Nanobody variants against a DUF4258 domain-containing protein

The nanobody covers a surface of strands and neighbouring helices on a DUF4258 domain-containing protein from Alcaligenaceae, where aromatic and aliphatic side chains lie beside several aspartates. Every structure and outcome here reflects how a computational model sees the interface, and none comes from an experiment.

Target sequence: MSDATMLRIIRQLAQDSCNVFVTSHAKKRMKQRRITLMQVLSCLRRGAIAERAHQDINGDWKCTMLYRWAGDEVSVAAALHRDNDGEWIAVVTVF

Starting nanobody: DVQLVESGGGLVQPGGSLRLSCAASGFTFSIYEMGWFRQAPGKEREFIGAIMVKDGIIFYAVSEWGRFTISRDNSKNTLYLQMNSLRPEDTAVYYCAAGRQTDHVFPAYYEYWGQGTLVTVSS

Folding the sequences together gives this model.
Amino acid sequence: MSDATMLRIIRQLAQDSCNVFVTSHAKKRMKQRRITLMQVLSCLRRGAIAERAHQDINGDWKCTMLYRWAGDEVSVAAALHRDNDGEWIAVVTVF
Amino acid sequence: DVQLVESGGGLVQPGGSLRLSCAASGFTFSIYEMGWFRQAPGKEREFIGAIMVKDGIIFYAVSEWGRFTISRDNSKNTLYLQMNSLRPEDTAVYYCAAGRQTDHVFPAYYEYWGQGTLVTVSS
Repeated sequence: MSDATMLRIIRQLAQDSCNVFVTSHAKKRMKQRRITLMQVLSCLRRGAIAERAHQDINGDWKCTMLYRWAGDEVSVAAALHRDNDGEWIAVVTVF
Repeated sequence: DVQLVESGGGLVQPGGSLRLSCAASGFTFSIYEMGWFRQAPGKEREFIGAIMVKDGIIFYAVSEWGRFTISRDNSKNTLYLQMNSLRPEDTAVYYCAAGRQTDHVFPAYYEYWGQGTLVTVSS
């Protein structure tokens, strides 16, 4: 899957927050870094790919996205899950 | 035979807290992925979060962001949902569910369900 294709799919899915799920690791990182859910959602909706899309050992597509807001920047490591039953985004970590 | 029994529901004022428990029996608790769902009147069953077997990672939906925490005690075969800062919109029947599939947020992937426990958040 190309970076452009993955970005398009992530942006489309993230328009509805029901497609976005956050791991316990990412939740802990958000608290530590004082990153809000709005910043994470904005990164998924409007950010750019900072680390190229790749497929992990389980077949999930992953990338890192970057978004700047009010002088701060937020990076989101995202995984795209796609199968016959649906599509959704896991926020794996933030930094 | 597999049984999941939720408890801890009840009436609570807005801003209050509740801890729900799900007692599991009839299967090896540590090999099932377990999660919490809820269903408000007239609405579809909504995923809250689930804990994964292989690495203990928890996935959370963003709808009740930051207010709910899932934990598991394998020695007691019990899954917990800690709910804080409760709002009237959290009024629902809360369900515990178990399944053997990884990284799934859809009800269809959960093969066992409890009967539910009612949480009412009202003044």

Numbering is sequential along each chain and follows no antibody scheme. Initially, binder Ile58 and Tyr60 form backbone hydrogen bonds with target Ser24 and Val22, respectively. Framework residues Phe47, Val62 and Trp65 cover a hydrophobic area that includes target Phe21, Met30 and Leu37, while the binding loops CDR2 and CDR3 meet at target Trp88. Each candidate is made from, and compared with, the baseline, meaning the best design so far. All edits are in the binder.

Candidate 1 carries Phe106→Ser in CDR3, removing a ring that rests against target Asp85, Gly86 and Trp88. The variant is predicted to bind about as well, and the baseline stays. Serine makes no lasting contact, so the ring's packing appears dispensable.

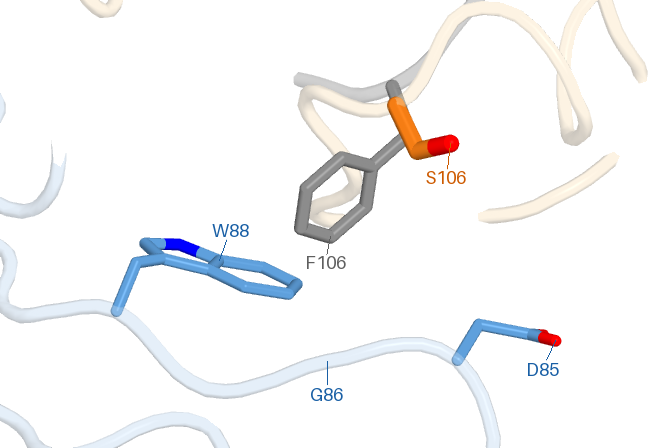
Phe106→Ser beside target Asp85, Gly86 and Trp88, with the old side chain gray, the new one orange and target residues blue. These views use one predicted model apiece and draw its polar contacts as dashes; the text counts only contacts that most of the models share.

Candidate 2 combines Ile58→Leu and Phe59→Arg in CDR2 with Asp103→Ile in CDR3. Ile58 bonds to target Ser24, Phe59 lies against target Thr23, Trp88 and Ala90, and Asp103 sits near target Asp60. The predicted effect is to weaken binding greatly, and the model cannot place the binder reliably. A charge on the largely nonpolar patch may contribute, but the edits are not separated.

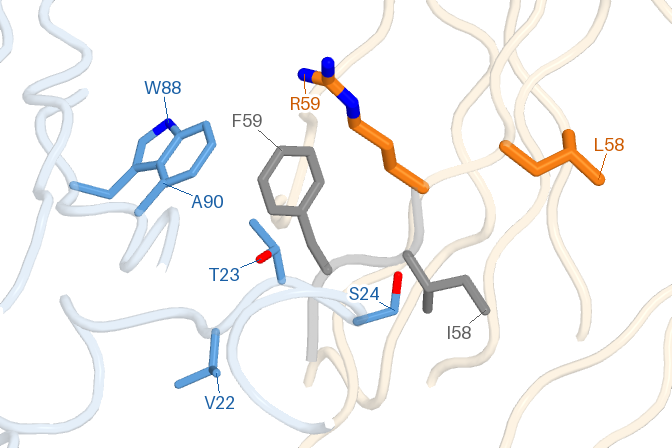
Phe59→Arg and Ile58→Leu, superposed on the baseline pose, with target Val22, Thr23, Ser24, Trp88 and Ala90.

Candidate 3 alters CDR3 with Asp103→Gly, Val105→Pro and Phe106→Ser. The aspartate neighbours target Asp60, the valine touches target Phe21 and Trp88, and the phenylalanine covers target Asp85, Gly86 and Trp88. Scoring suggests essentially unchanged binding, and the edits are not kept. Proline retains both of valine's partners, while Gly103 and Ser106 make no persistent contact. A gain and a loss could be cancelling.

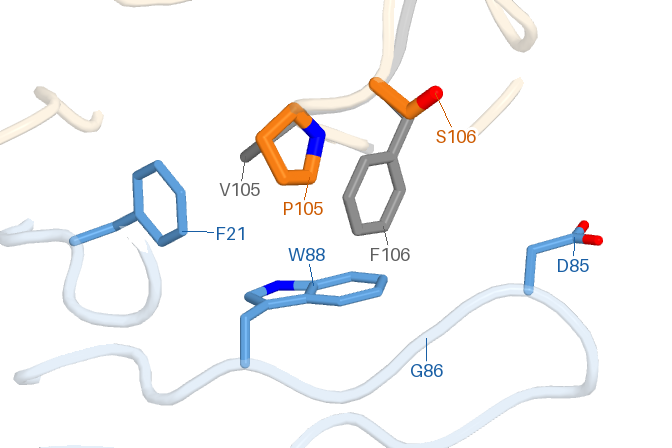
Val105→Pro and Phe106→Ser with target Phe21, Asp85, Gly86 and Trp88.

Candidate 4 takes Asp103→Gly alone, removing the carboxylate near target Asp60. This variant is predicted to bind better and becomes the baseline. Glycine only grazes target Trp88, so the benefit probably comes from relieving repulsion between two negative charges.

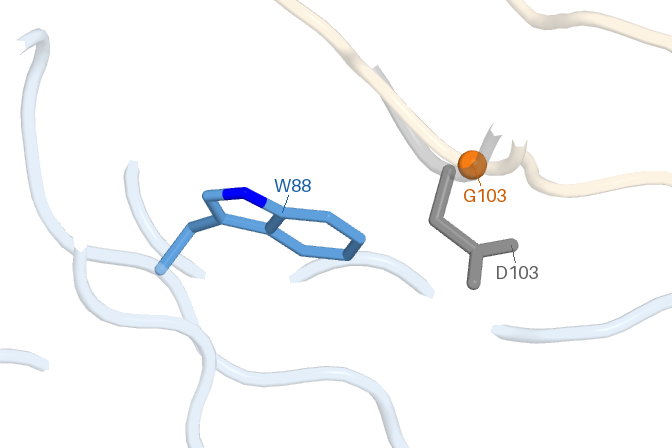
Asp103→Gly with target Trp88.

Candidate 5 carries Ile58→Leu, at a residue whose backbone pairs with that of target Ser24. The edit is expected to weaken binding sharply, and no dependable pose emerges. Because the two residues are isomers, side-chain shape may matter for holding this backbone in place.

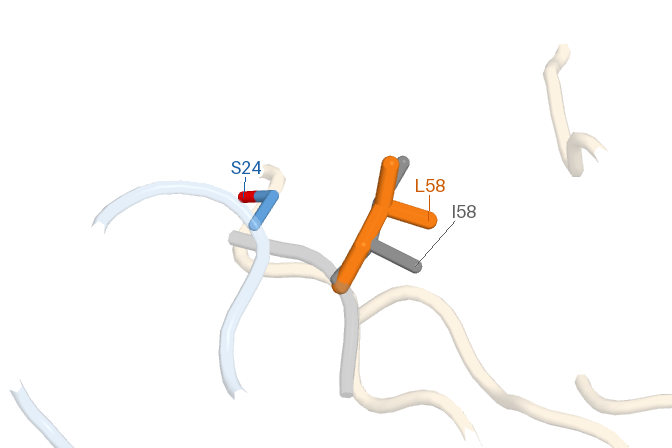
Ile58→Leu with target Ser24.

Candidate 6 joins Ile57→Thr and Ile58→Asn in CDR2 with His104→Arg in CDR3. The old residues respectively pack against target Thr23, bond to target Ser24 and brush target Asp83. Scoring suggests much poorer binding. Binder Asn58 keeps the backbone bonds and Arg104 forms a salt bridge with target Asp83, but Thr57 exchanges the Thr23 packing for a glancing contact with target Ser24. That loss may contribute, though the contacts do not explain so large a drop.

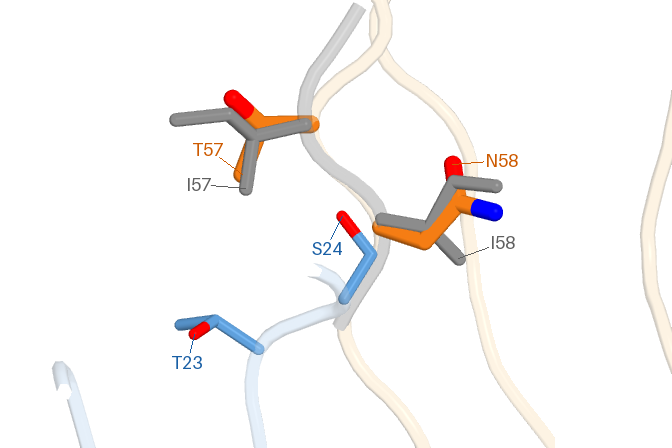
Ile58→Asn and Ile57→Thr with target Thr23 and Ser24.

Candidate 7, Ile58→Phe, puts an aromatic ring on the residue bonded to target Ser24. The variant is predicted to bind far worse, with no trustworthy placement on the target. The rigid ring may be hard to accommodate beside the paired backbones.

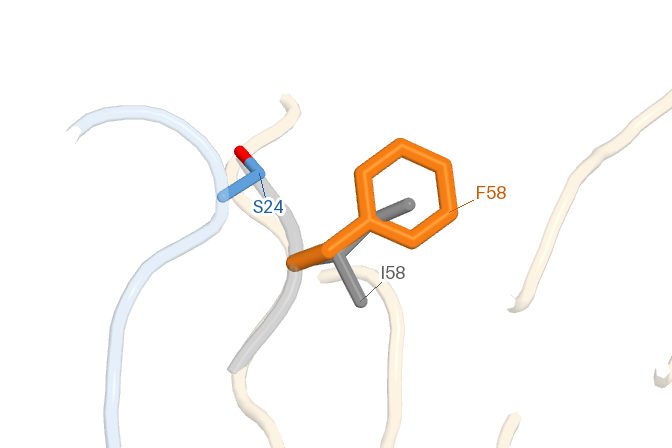
Ile58→Phe with target Ser24.

Candidate 8 carries Ile57→His, replacing a side chain that leans on target Thr23. The modelled effect is to weaken binding. Histidine loses that packing and only skims target Ser24, suggesting that an aliphatic group fits better against the threonine than a polar ring does.

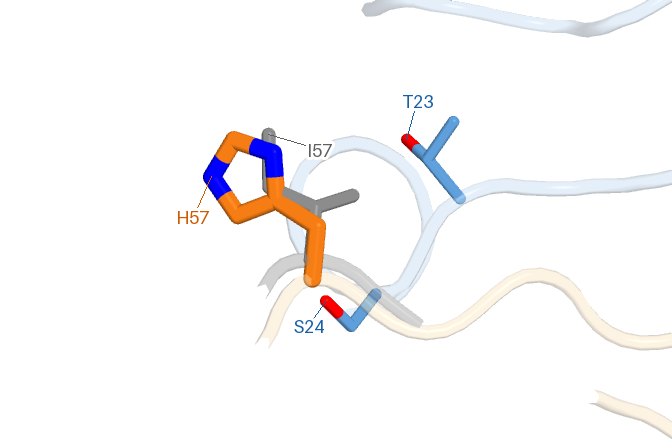
Ile57→His with target Thr23 and Ser24.

Candidate 9 combines Ile58→Tyr with the CDR3 edits Gly103→Ile and Tyr109→Pro. In the baseline, Ile58 pairs with target Ser24, Gly103 lightly touches target Trp88, and Tyr109 hydrogen-bonds to target Asp83 and Asp85. Scoring points to far poorer binding, and the pose is too uncertain to read. Added bulk or a loop constrained by proline could be responsible, but no single edit can be blamed.

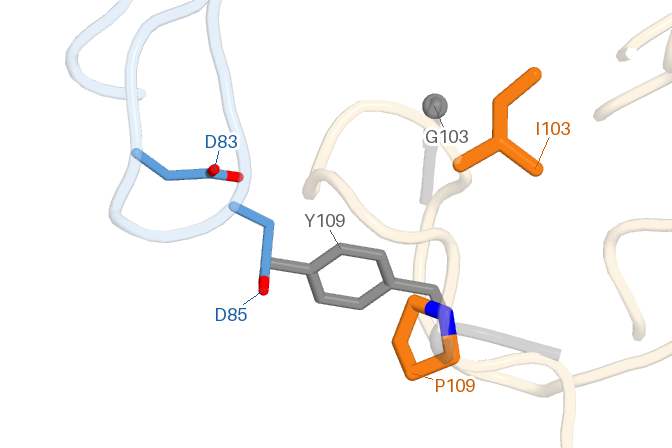
Gly103→Ile and Tyr109→Pro, superposed on the baseline pose, with target Asp83 and Asp85.

Candidate 10, Phe59→Tyr, adds a hydroxyl to the CDR2 ring lying against target Thr23 and Trp88. The variant is predicted to bind better and is carried forward. Tyrosine keeps both partners and also reaches target Ala90. Elsewhere, binder Lys54 gains a salt bridge with target Asp60, while Phe106 leaves target Asp85 and Tyr109 loses its bond to target Asp83. The gain may reflect fuller packing together with a small shift of the loops.

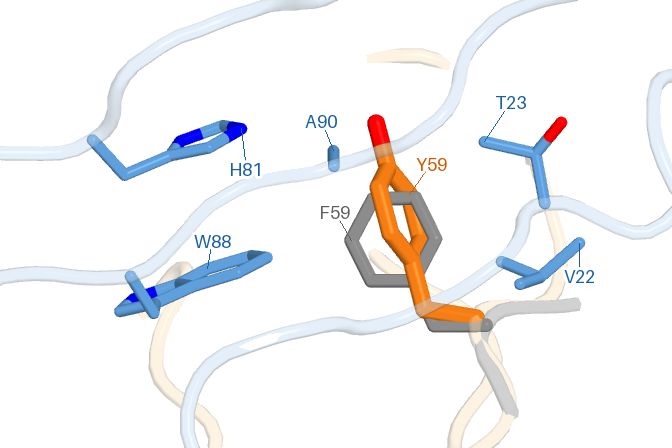
Phe59→Tyr with target Val22, Thr23, His81, Trp88 and Ala90.

Candidate 11 makes Ile58→Asn alone, at the backbone link to target Ser24. The computed effect is to weaken binding severely. Unlike candidate 6, it yields no credible pose. A small polar side chain may support this stretch of CDR2 poorly.

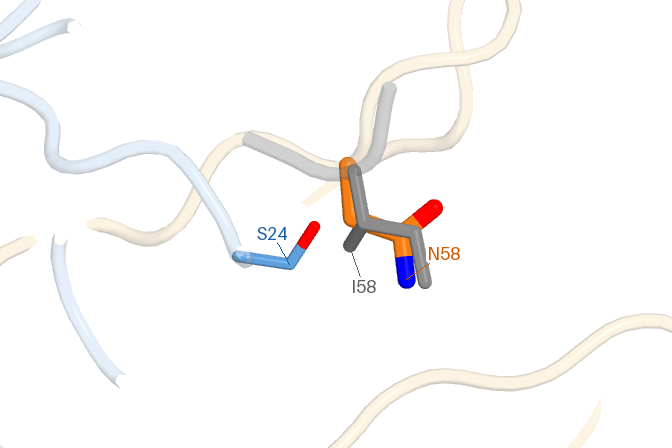
Ile58→Asn with target Ser24.

Candidate 12 carries Lys54→Tyr in CDR2, where lysine forms a salt bridge with target Asp60 and a hydrogen bond with target His81. Scoring suggests much poorer binding. Tyrosine finds no stable partner, and loss of the charge pair is the likely cause.

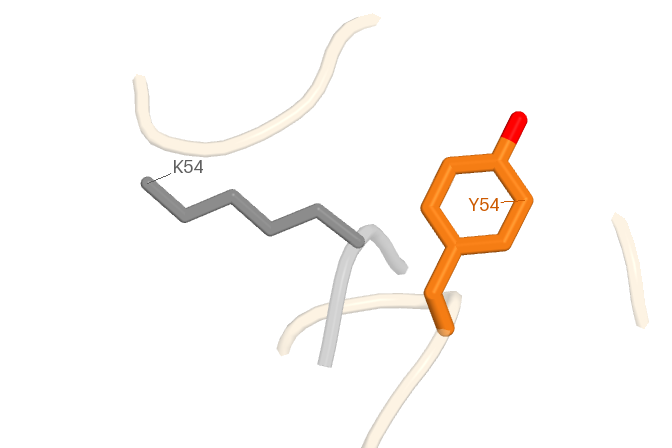
Lys54→Tyr, with the baseline binder superposed on the new pose and no target residue near enough to draw.

Candidate 13 takes Val105→Pro alone, where valine touches target Phe21 and Trp88. The variant is predicted to bind worse. Proline touches the same two rings, so the contacts do not explain the result. Its backbone constraint may carry a cost that the accompanying edits masked in candidate 3.

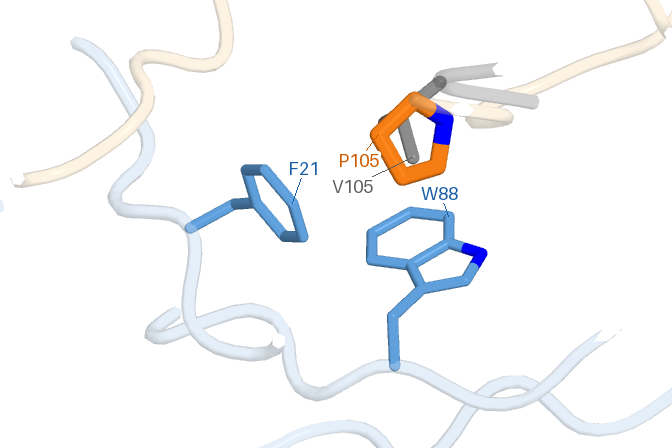
Val105→Pro with target Phe21 and Trp88.

Candidate 14 combines Lys54→Arg, Val105→Phe and Tyr109→Glu. The lysine engages target Asp60 and His81, the valine target Phe21 and Trp88, and the tyrosine target Asp85. Together the edits are predicted to strengthen binding, and all three enter the baseline. Arg54 keeps the salt bridge but not the bond to His81, Phe105 meets both target rings, and Glu109 places a negative charge beside that of Asp85. Binder Met52 and the Gly103 backbone now engage target Trp88, and Tyr59 reaches target Phe21, while Ala61 and Phe106 lose target Phe21 and Gly86, respectively. Richer aromatic packing may outweigh the repulsion, but the credit belongs to the set.

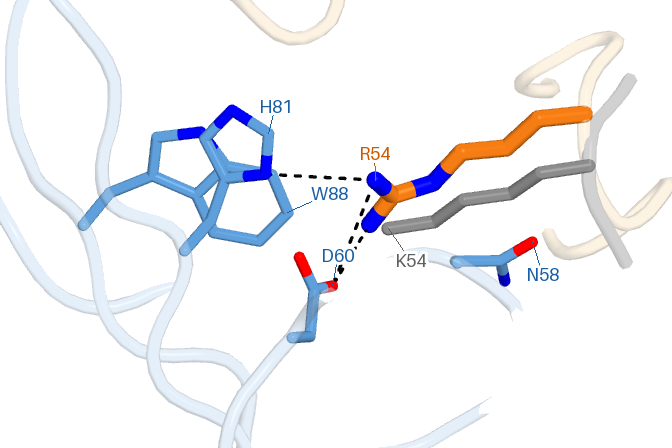
Lys54→Arg with target Asn58, Asp60, His81 and Trp88.

Candidate 15 carries Asp55→Ile, Ile58→Thr and His104→Leu. Asp55 in CDR2 has no regular partner, Ile58 pairs with target Ser24, and His104 now hydrogen-bonds to target Asp83 and lies against target Asp85 and Gly86. Scoring suggests far poorer binding, and the binder's placement is unresolved. The two edits at contacting positions are plausible causes, though neither is isolated here.

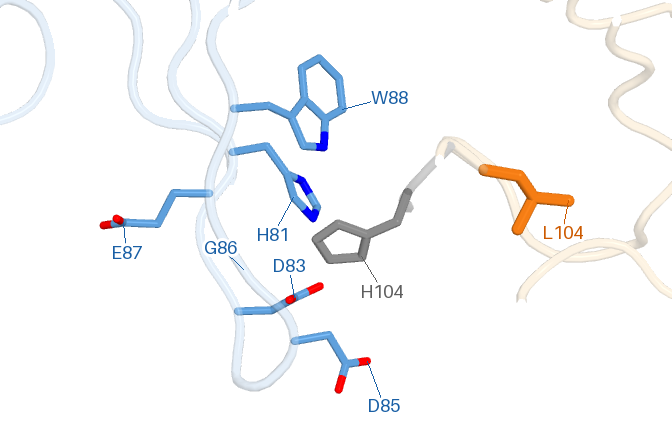
His104→Leu, superposed on the baseline pose, with target His81, Asp83, Asp85, Gly86, Glu87 and Trp88.

Candidate 16, His104→Gly, removes the ring that sits against target Asp83, Asp85 and Gly86. The variant is predicted to bind far worse. Glycine holds no contact, binder Met52 and Tyr59 lose target Trp88, Tyr59 also loses target Phe21, and Glu109 comes near the like charge of target Asp83. Histidine thus seems to help position the wider interface.

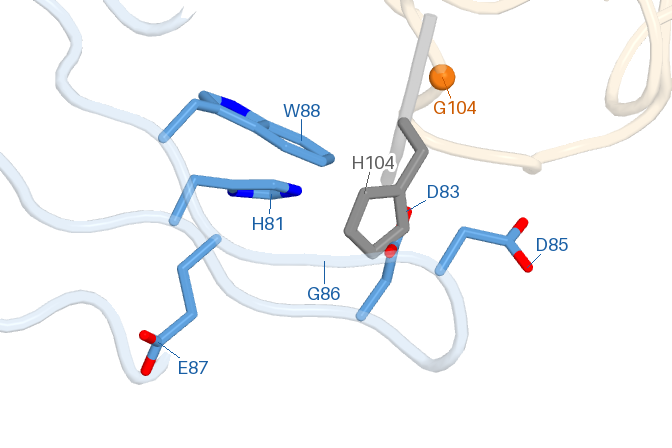
His104→Gly with target His81, Asp83, Asp85, Gly86, Glu87 and Trp88.

Candidate 17 introduces Ile58→Met at the residue paired with target Ser24. The edit is expected to leave binding about as it is, and the baseline keeps isoleucine. Methionine preserves the backbone bond and packs against the serine. Its flexible nonpolar chain may adapt where other replacements do not, although most of those are assessed on earlier baselines.

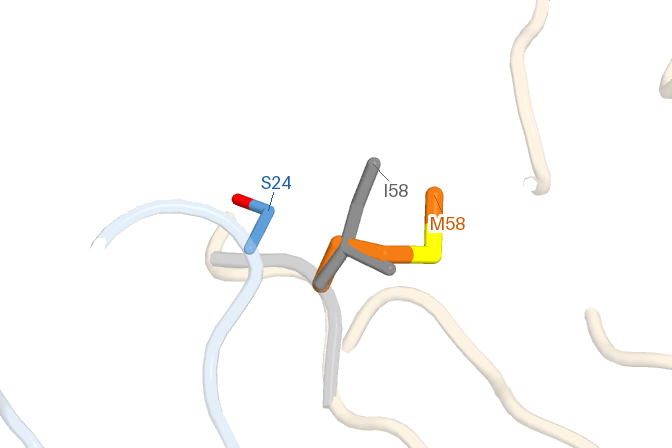
Ile58→Met with target Ser24.

Candidate 18 carries Phe105→Gly, removing the ring that meets target Phe21 and Trp88. Scoring suggests much poorer binding. Glycine makes no sustained contact, binder Met52 and Gly103 lose their interactions with target Trp88, and His104 shifts its packing from target Asp83 to Trp88. Lost hydrophobic cover and a looser loop probably both contribute.

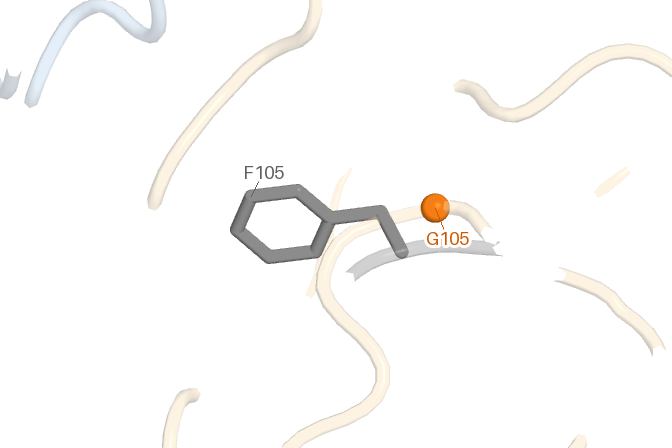
Phe105→Gly, with the baseline binder superposed on the new pose and no target residue near enough to draw.

Candidate 19 takes His104→Leu alone, at the contact with target Asp83, Asp85 and Gly86. The variant is predicted to bind far worse. Leucine does not settle on the target, and binder Gly103 loses its backbone bond to target Trp88. Bulk alone appears insufficient beside this acidic turn.

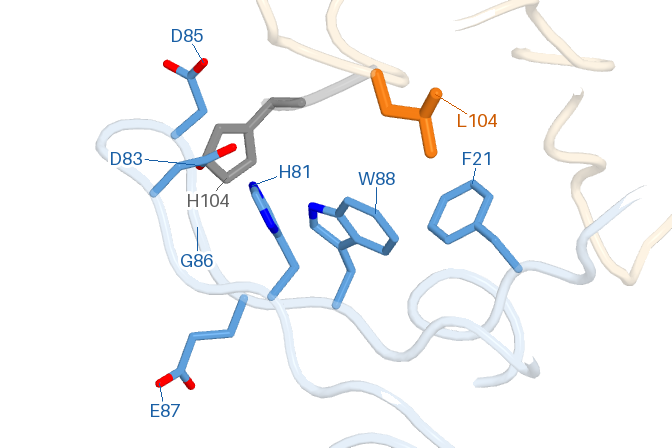
His104→Leu with target Phe21, His81, Asp83, Asp85, Gly86, Glu87 and Trp88.

The best design overall is candidate 14, which differs from the start by Lys54→Arg, Phe59→Tyr, Asp103→Gly, Val105→Phe and Tyr109→Glu. It is predicted to bind far better than the starting nanobody, and its interface is modelled with confidence.

Final nanobody: DVQLVESGGGLVQPGGSLRLSCAASGFTFSIYEMGWFRQAPGKEREFIGAIMVRDGIIYYAVSEWGRFTISRDNSKNTLYLQMNSLRPEDTAVYYCAAGRQTGHFFPAEYEYWGQGTLVTVSS

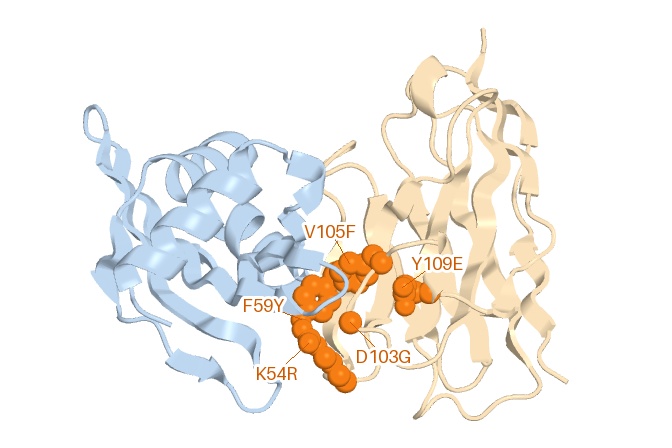
The whole final complex, with the target pale blue, the binder pale orange and side chains that differ from the start as orange spheres.

The predictions favor a binder that pairs its backbone with target Val22 and Ser24 and covers target Phe21 and Trp88. In CDR2, they favor isoleucine at 57 against target Thr23, isoleucine or methionine at 58, tyrosine at 59, and a positive charge at 54 facing target Asp60. In CDR3, they favor glycine over aspartate at 103, histidine at 104 to hydrogen-bond with target Asp83, and a hydrophobic side chain at 105, where phenylalanine succeeds as part of a combined change. The framework contacts of Phe47, Tyr60, Val62 and Trp65 persist in the final design but are never varied. Binder Phe106 appears dispensable in the starting design, and Glu109 has no demonstrated benefit of its own.

The predictions disfavor tyrosine at binder position 54, histidine at 57, leucine, phenylalanine or asparagine at 58, an acid at 103, glycine or leucine at 104, and glycine or proline at 105. Position 58 calls for particular care, because its side chain strongly affects predicted binding even though it meets the target mainly through its backbone.